# Single-residue edits to a minibinder against a PaaI family thioesterase

The target was a PaaI family thioesterase from an unclassified Paraburkholderia.

Target sequence: MYFRKSERGHVVGMYVREAHRNLGQMMHGGAVCMLADTAITWASKYSRQPAVRVLTTGLTVNFMGNAEPGDWVEAHVDVLRSGKRVIFSDCRIWANAKCIAQASGQFQVMGEIDS

Starting binder sequence: SSESLPDKVMKLIDFIEEEAPKLSEEELEEKVKEKVKEMGLDGVNVEFSFNGKNPKKVEDIEIEVPESLQ

The predicted pose of the binder on its target:
């Protein structure tokens, strides 16, 4: 799995594997959800200093395209609001230049990560 | 209480961002290799680039985690 941080934001990427294949020979929806959850959770936890522990209270994934085994896919995260008690973030998942999914996450803040 | 892989990745990123203004690119590469070993992340590939400005700082950090660590 691939992680990038820059001033432009957080990115998580992966190659689609044969194990991620659905019956239609495309990337399984569960693998797309796993990538989205990983990316959004990572960016939300580190959306401020000090970083926080979070509990996922909602994840919605909208599928709008497909990827195949061997494709490179990236989730680009946007932290929409980092509140005292609740964090809202979303991402877009790209197979090259094609957006294949959009996801939104909601997180309860559980405390700080600094110990 | 166990630290997740994404949390370890973020600690490594924070280390790189903190050390980069203090070190040459070569020195930073060596310090990063030491930190990777210390964190039990052997096999992780780390790439970073600097801005072309003063003060110098790291612009992008990319971390590839092999399947064996996932």
């Amino acid at each position: 799995m691939y992680f990038r941080k820059s001033e432009r934001g957080h990115v998580v990427g992966m190659y689609v594997r044969e194990a991620h294949r659905n019956l239609g020979q495309m990337m399984h929806g569960g693998a797309v959800c796993m990538l989205a959850d990983t990316a959004i959770t990572w960016a939300s936890k580190y959306s401020r200093q000090p970083a926080v522990r979070v509990l996922t209270t909602g994840l919605t994934v909208n599928f709008m395209g497909n990827a195949e085994p061997g494709d490179w896919v990236e989730a680009h995260v946007d932290v929409l609001r980092s509140g005292k008690r609740v964090i809202f973030s979303d991402c877009r998942i790209w197979a090259n230049a094609k957006c294949i999914a959009q996801a939104s996450g909601q997180f309860q803040v559980m405390g700080e990560i600094d110990s | 209480s166990s630290e997740s892989l994404p949390d370890k990745v973020m600690k490594l990123i924070d280390f790189i961002e903190e050390e980069a203004p203090k070190l040459s690119e070569e020195e930073l590469e060596e310090k990063v290799k030491e930190k990777v070993k210390e964190m039990g992340l052997d096999g992780v590939n780390v790439e970073f680039s600097f801005n072309g400005k003063n003060p110098k700082k790291v612009e992008d950090i990319e971390i590839e985690v092999p399947e064996s660590l996932q």

Every structure and binding outcome described here came from computation, not from experimental measurement.

## 1. Glutamine 70 to leucine

Changing binder glutamine 70 to leucine made predicted binding weaker than in the starting design, which remained the template, the best design so far. In its loop, Gln70 had rested against target Met1 and hydrogen-bonded to its backbone. Leucine kept the packing, but its side chain could not form that bond, which probably explained the loss.

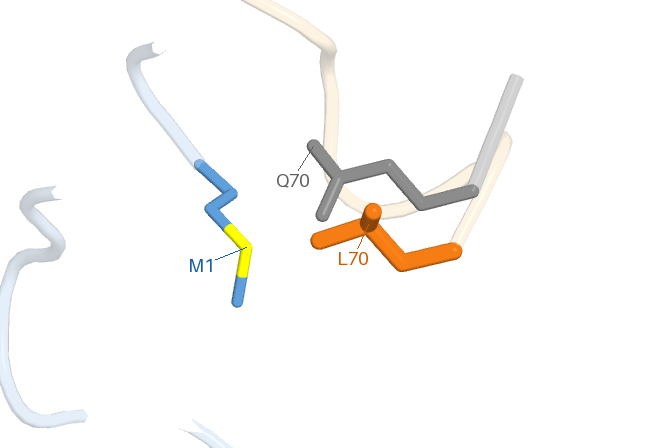
Glutamine 70 to leucine beside target Met1, with the old side chain in gray, the new one in orange and the target in blue. The close-ups each come from a single predicted structure, whose polar contacts are dashed; the discussion ignores those that don't recur across predictions.

## 2. Aspartate 60 to glutamate

Predicted binding became stronger on changing aspartate 60 to glutamate in the binder's second strand, and this variant became the template. Glutamate kept the salt bridge to target Arg8 and the packing against Ser6, while trading a hydrogen bond to Ser6 for contact with target Arg4. Its extra methylene group may have let the same charge reach across more of this basic patch.

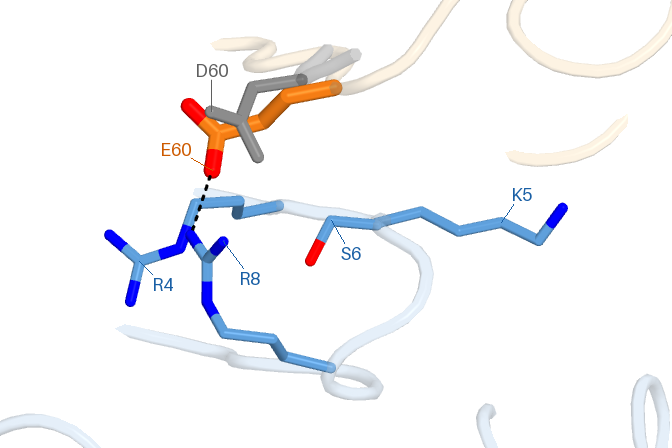
Aspartate 60 to glutamate, with target Arg4, Lys5, Ser6 and Arg8.

## 3. Aspartate 7 to isoleucine

In the binder's first helix, the edit of aspartate 7 to isoleucine gave weaker predicted binding and was dropped. Asp7 had formed a salt bridge with target Lys45 and a hydrogen bond with Tyr46, whereas isoleucine found no lasting partner. Binder Pro6 also lost its hold on target Trp42. New packing elsewhere, including binder Asp14 against target Tyr46, apparently did not compensate.

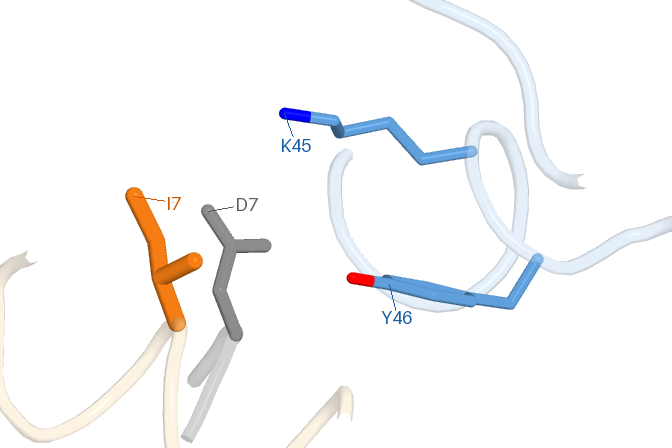
Aspartate 7 to isoleucine, with target Lys45 and Tyr46.

## 4. Methionine 10 to glutamine

The edit of methionine 10 to glutamine, also in the first helix, made predicted binding stronger and was carried forward. Methionine had lain against target Lys5, Trp42 and Tyr46. Glutamine stayed against Tyr46 and added a hydrogen bond to Trp42, whose ring nitrogen can donate to an amide oxygen. That bond seemed to outweigh two losses elsewhere: the backbone hydrogen bond from binder Pro6 to target Trp42, and the salt bridge from binder Glu60 to target Arg8.

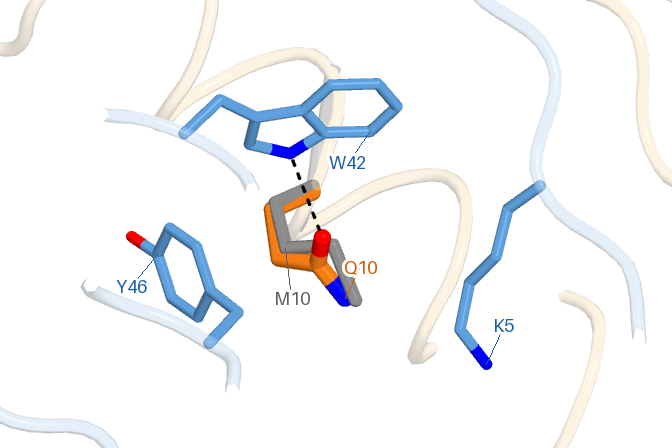
Methionine 10 to glutamine, with target Lys5, Trp42 and Tyr46.

## 5. Glutamate 59 to aspartate

Shortening glutamate 59 to aspartate left predicted binding about the same, so the template stood. This second-strand residue had only grazed target Lys5, Ser6 and Glu7. Aspartate sat near the like charge of Glu7, while binder Glu60 regained its salt bridge to target Arg8, and the two effects may have cancelled.

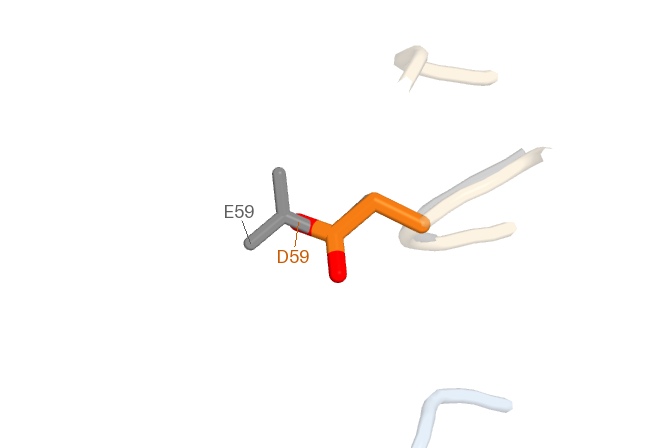
Glutamate 59 to aspartate, with no target residue near enough to be drawn.

## 6. Isoleucine 13 to tyrosine

Much weaker predicted binding followed the edit of isoleucine 13 to tyrosine, which was discarded. From the first helix, Ile13 had packed against target Lys5 and Trp42. Tyrosine kept both contacts, reached target Phe3 and Arg4, and hydrogen-bonded to the backbone of Phe3, Arg4 and Lys5. Binder Glu62 meanwhile lost its contacts with target Tyr2. The added contacts did not explain the result, though a bulky ring against the target's strand may have strained its pairing with the binder.

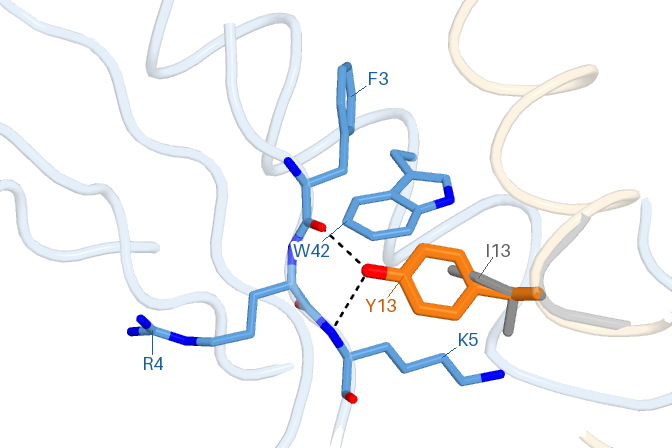
Isoleucine 13 to tyrosine, with target Phe3, Arg4, Lys5 and Trp42.

## 7. Glutamine 10 to leucine

Changing glutamine 10 to leucine made predicted binding far weaker, and the template kept glutamine. Leucine touched target Trp42 and Tyr46 but gave up the hydrogen bond to Trp42. In addition, binder Asp7 lost its bond to target Tyr46, and binder Pro6 its contact with target Phe3. As methionine had also done worse than glutamine, this position appeared to need a hydrogen-bonding group more than hydrophobic bulk.

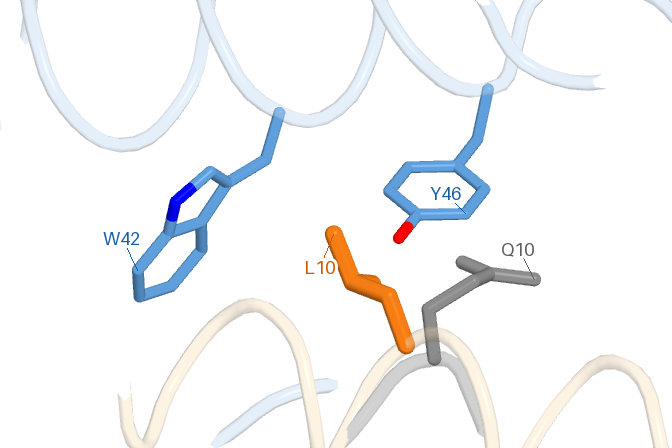
Glutamine 10 to leucine, with target Trp42 and Tyr46.

## 8. Lysine 57 to arginine

Predicted binding was essentially unchanged by the edit of lysine 57 to arginine in a binder loop, and it was not adopted. Both side chains formed a salt bridge with target Glu7, suggesting that either positive group served equally well.

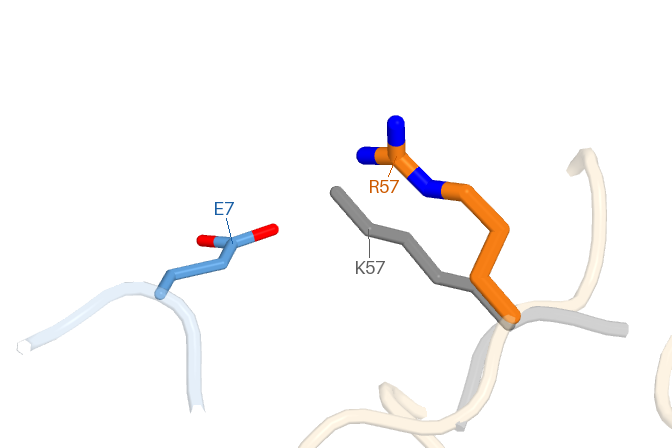
Lysine 57 to arginine, with target Glu7.

## 9. Valine 9 to phenylalanine

Enlarging valine 9 to phenylalanine in the first helix led to weaker predicted binding, so valine stayed. Both residues packed against target Phe3. Elsewhere, the hydrogen bond to target Tyr2 passed from binder Glu62 to Glu64, and new polar contacts formed with target Arg4 and His10. These shifts offered no clear cause, but the ring may have been too large for the space beside Phe3.

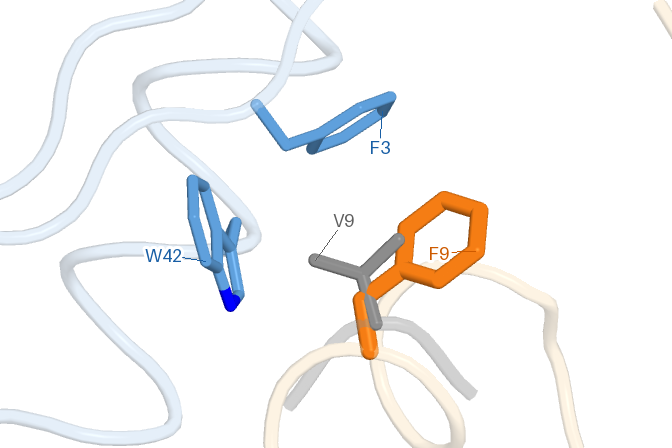
Valine 9 to phenylalanine, with target Phe3 and Trp42.

## 10. Glutamine 70 to phenylalanine

The edit of glutamine 70 to phenylalanine made little difference to predicted binding and was set aside. In this template, Gln70 leaned on target Met1 without its original hydrogen bond, and phenylalanine did likewise. Unlike the earlier leucine edit, this one had no such bond to remove, which may be why it was tolerated.

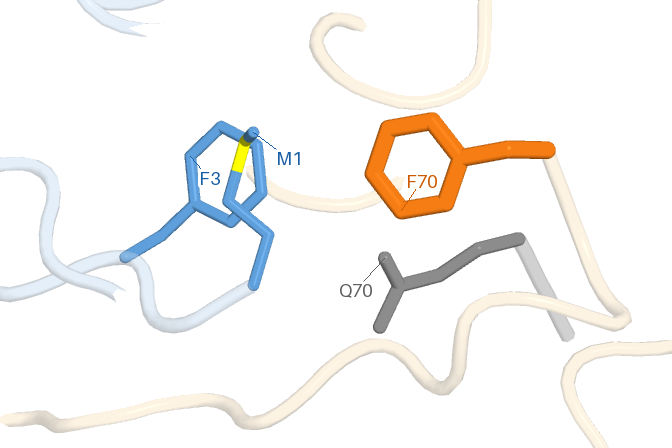
Glutamine 70 to phenylalanine, with target Met1 and Phe3.

## 11. Glutamate 64 to phenylalanine

Changing glutamate 64 to phenylalanine in the second strand gave stronger predicted binding and a new template. Glutamate had scarcely reached target Met1 and Tyr2, whereas phenylalanine settled against Tyr2. The salt bridge between binder Glu60 and target Arg8 also returned. The gain plausibly came from replacing a little-used charge with a ring that could cover an aromatic neighbour.

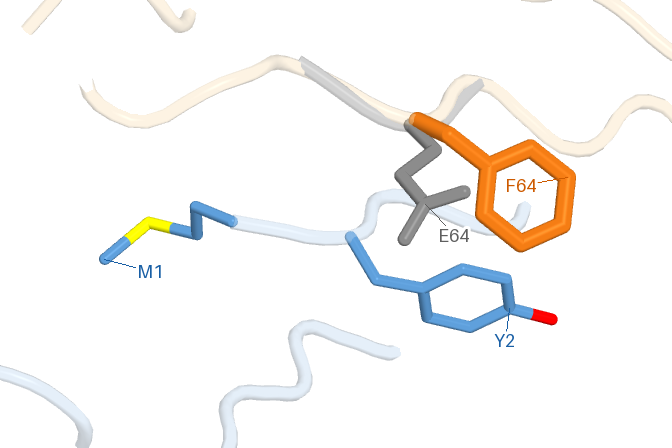
Glutamate 64 to phenylalanine, with target Met1 and Tyr2.

## 12. Glutamate 17 to tyrosine

With the edit of glutamate 17 to tyrosine, predicted binding held steady and the template was retained. This first-helix position exchanged a salt bridge with target Lys5 for packing against the same residue. Lysine offers both a charged tip and a hydrocarbon stem, and the two kinds of contact seemed to be of similar value.

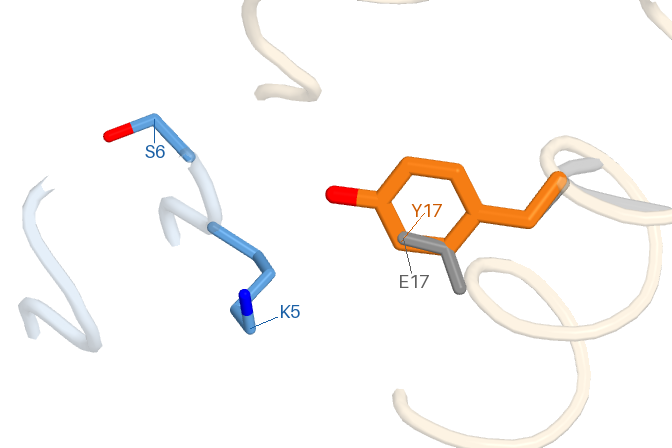
Glutamate 17 to tyrosine, with target Lys5 and Ser6.

## 13. Valine 65 to aspartate

Predicted binding was far weaker after the edit of valine 65 to aspartate, which was rejected. In the second strand, Val65 had made a backbone hydrogen bond with target Met1 and packed against Phe3. Aspartate lost both, keeping only marginal contact with Met1. Further along, binder Glu67 lost its salt bridge to target Arg17, while binder Leu69 met target Tyr15 and Trp72. A charge beside the nonpolar Phe3 ring probably loosened this end of the strand pairing.

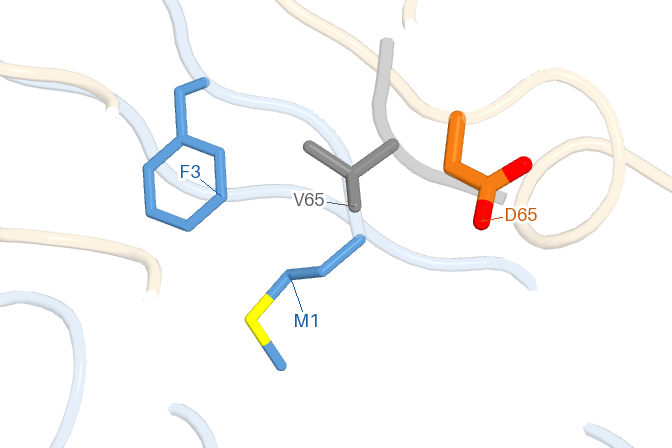
Valine 65 to aspartate, with target Met1 and Phe3.

## 14. Aspartate 7 to asparagine

Converting aspartate 7 to asparagine had no appreciable effect on predicted binding, and aspartate remained. Asparagine gave up the salt bridge to target Lys45 but preserved the hydrogen bond to Tyr46. Since isoleucine had lost both and fared worse, the hydrogen bond appeared to matter more than the charge.

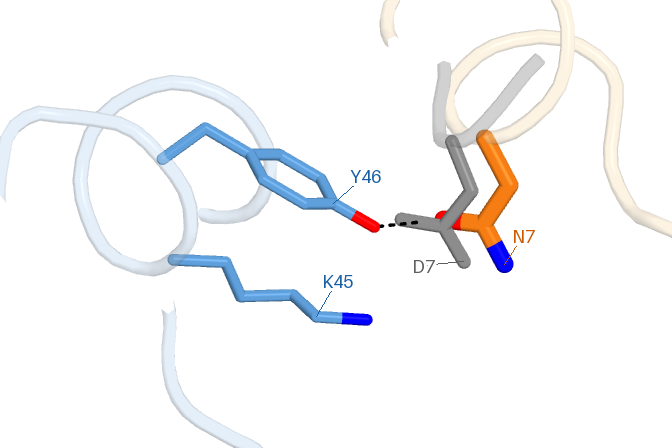
Aspartate 7 to asparagine, with target Lys45 and Tyr46.

## 15. Isoleucine 61 to valine

Trimming isoleucine 61 to valine produced similar predicted binding and left the template as it was. Both residues joined the second strand to target Lys5 through a backbone hydrogen bond, which evidently did not depend on the extra side-chain carbon.

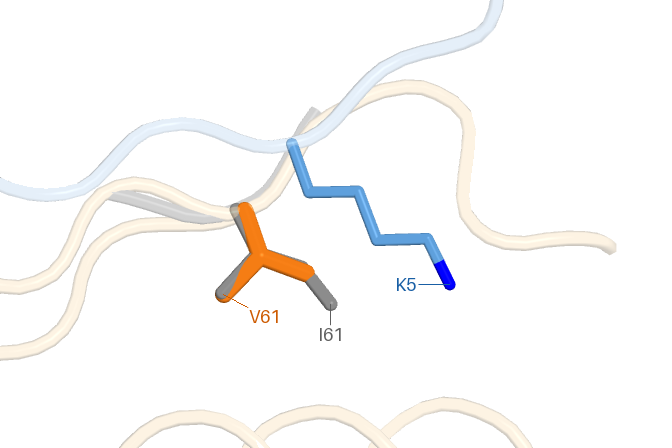
Isoleucine 61 to valine, with target Lys5.

## 16. Glutamate 62 to glycine

Predicted binding stayed about level on changing glutamate 62 to glycine, and the edit was not kept. From the second strand, Glu62 had hydrogen-bonded to target Tyr2 and lain against Tyr2 and Arg4. Glycine merely brushed those residues and target Phe3. The lost contacts did not account for the even outcome, and may have contributed little overall.

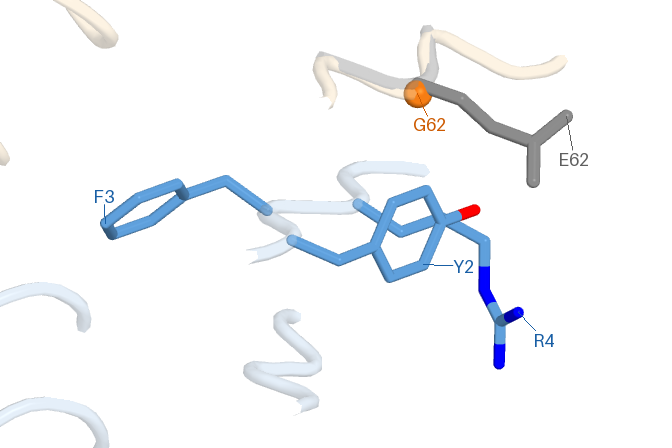
Glutamate 62 to glycine, with target Tyr2, Phe3 and Arg4.

## The final design and the target's preferences

The best design carried three edits: aspartate 60 to glutamate, methionine 10 to glutamine and glutamate 64 to phenylalanine. Its predicted binding was far stronger than that of the starting design, and its interface was modelled with confidence.

Final binder sequence: SSESLPDKVQKLIDFIEEEAPKLSEEELEEKVKEKVKEMGLDGVNVEFSFNGKNPKKVEEIEIFVPESLQ

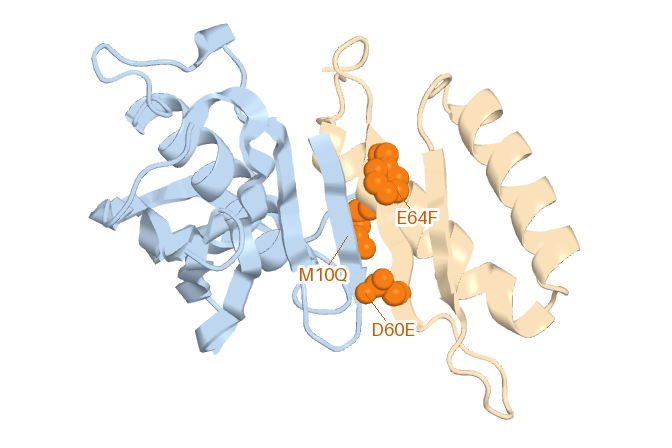
The whole final complex, with the target in pale blue, the binder in pale orange and the side chains that differ from the start as orange spheres.

The predictions favored a binder strand whose backbone at positions 61, 63 and 65 paired with target Lys5, Phe3 and Met1. Along it, they preferred glutamate at 60 near target Arg4 and Arg8, an aromatic ring at 64 against target Tyr2, and nonpolar valine at 65 against target Phe3. On the binder's helix, they favored compact aliphatic residues at 9 and 13, glutamine at 10 to hydrogen-bond with target Trp42, and aspartate or asparagine at 7 to do so with target Tyr46.

Binder positions 17, 57, 59, 61 and 62 tolerated the one replacement tried at each, while position 70 gave mixed results. The edits to avoid, according to the predictions, were large rings at 9 or 13, hydrophobic side chains in place of the hydrogen-bonding ones at 7 or 10, and a negative charge at 65.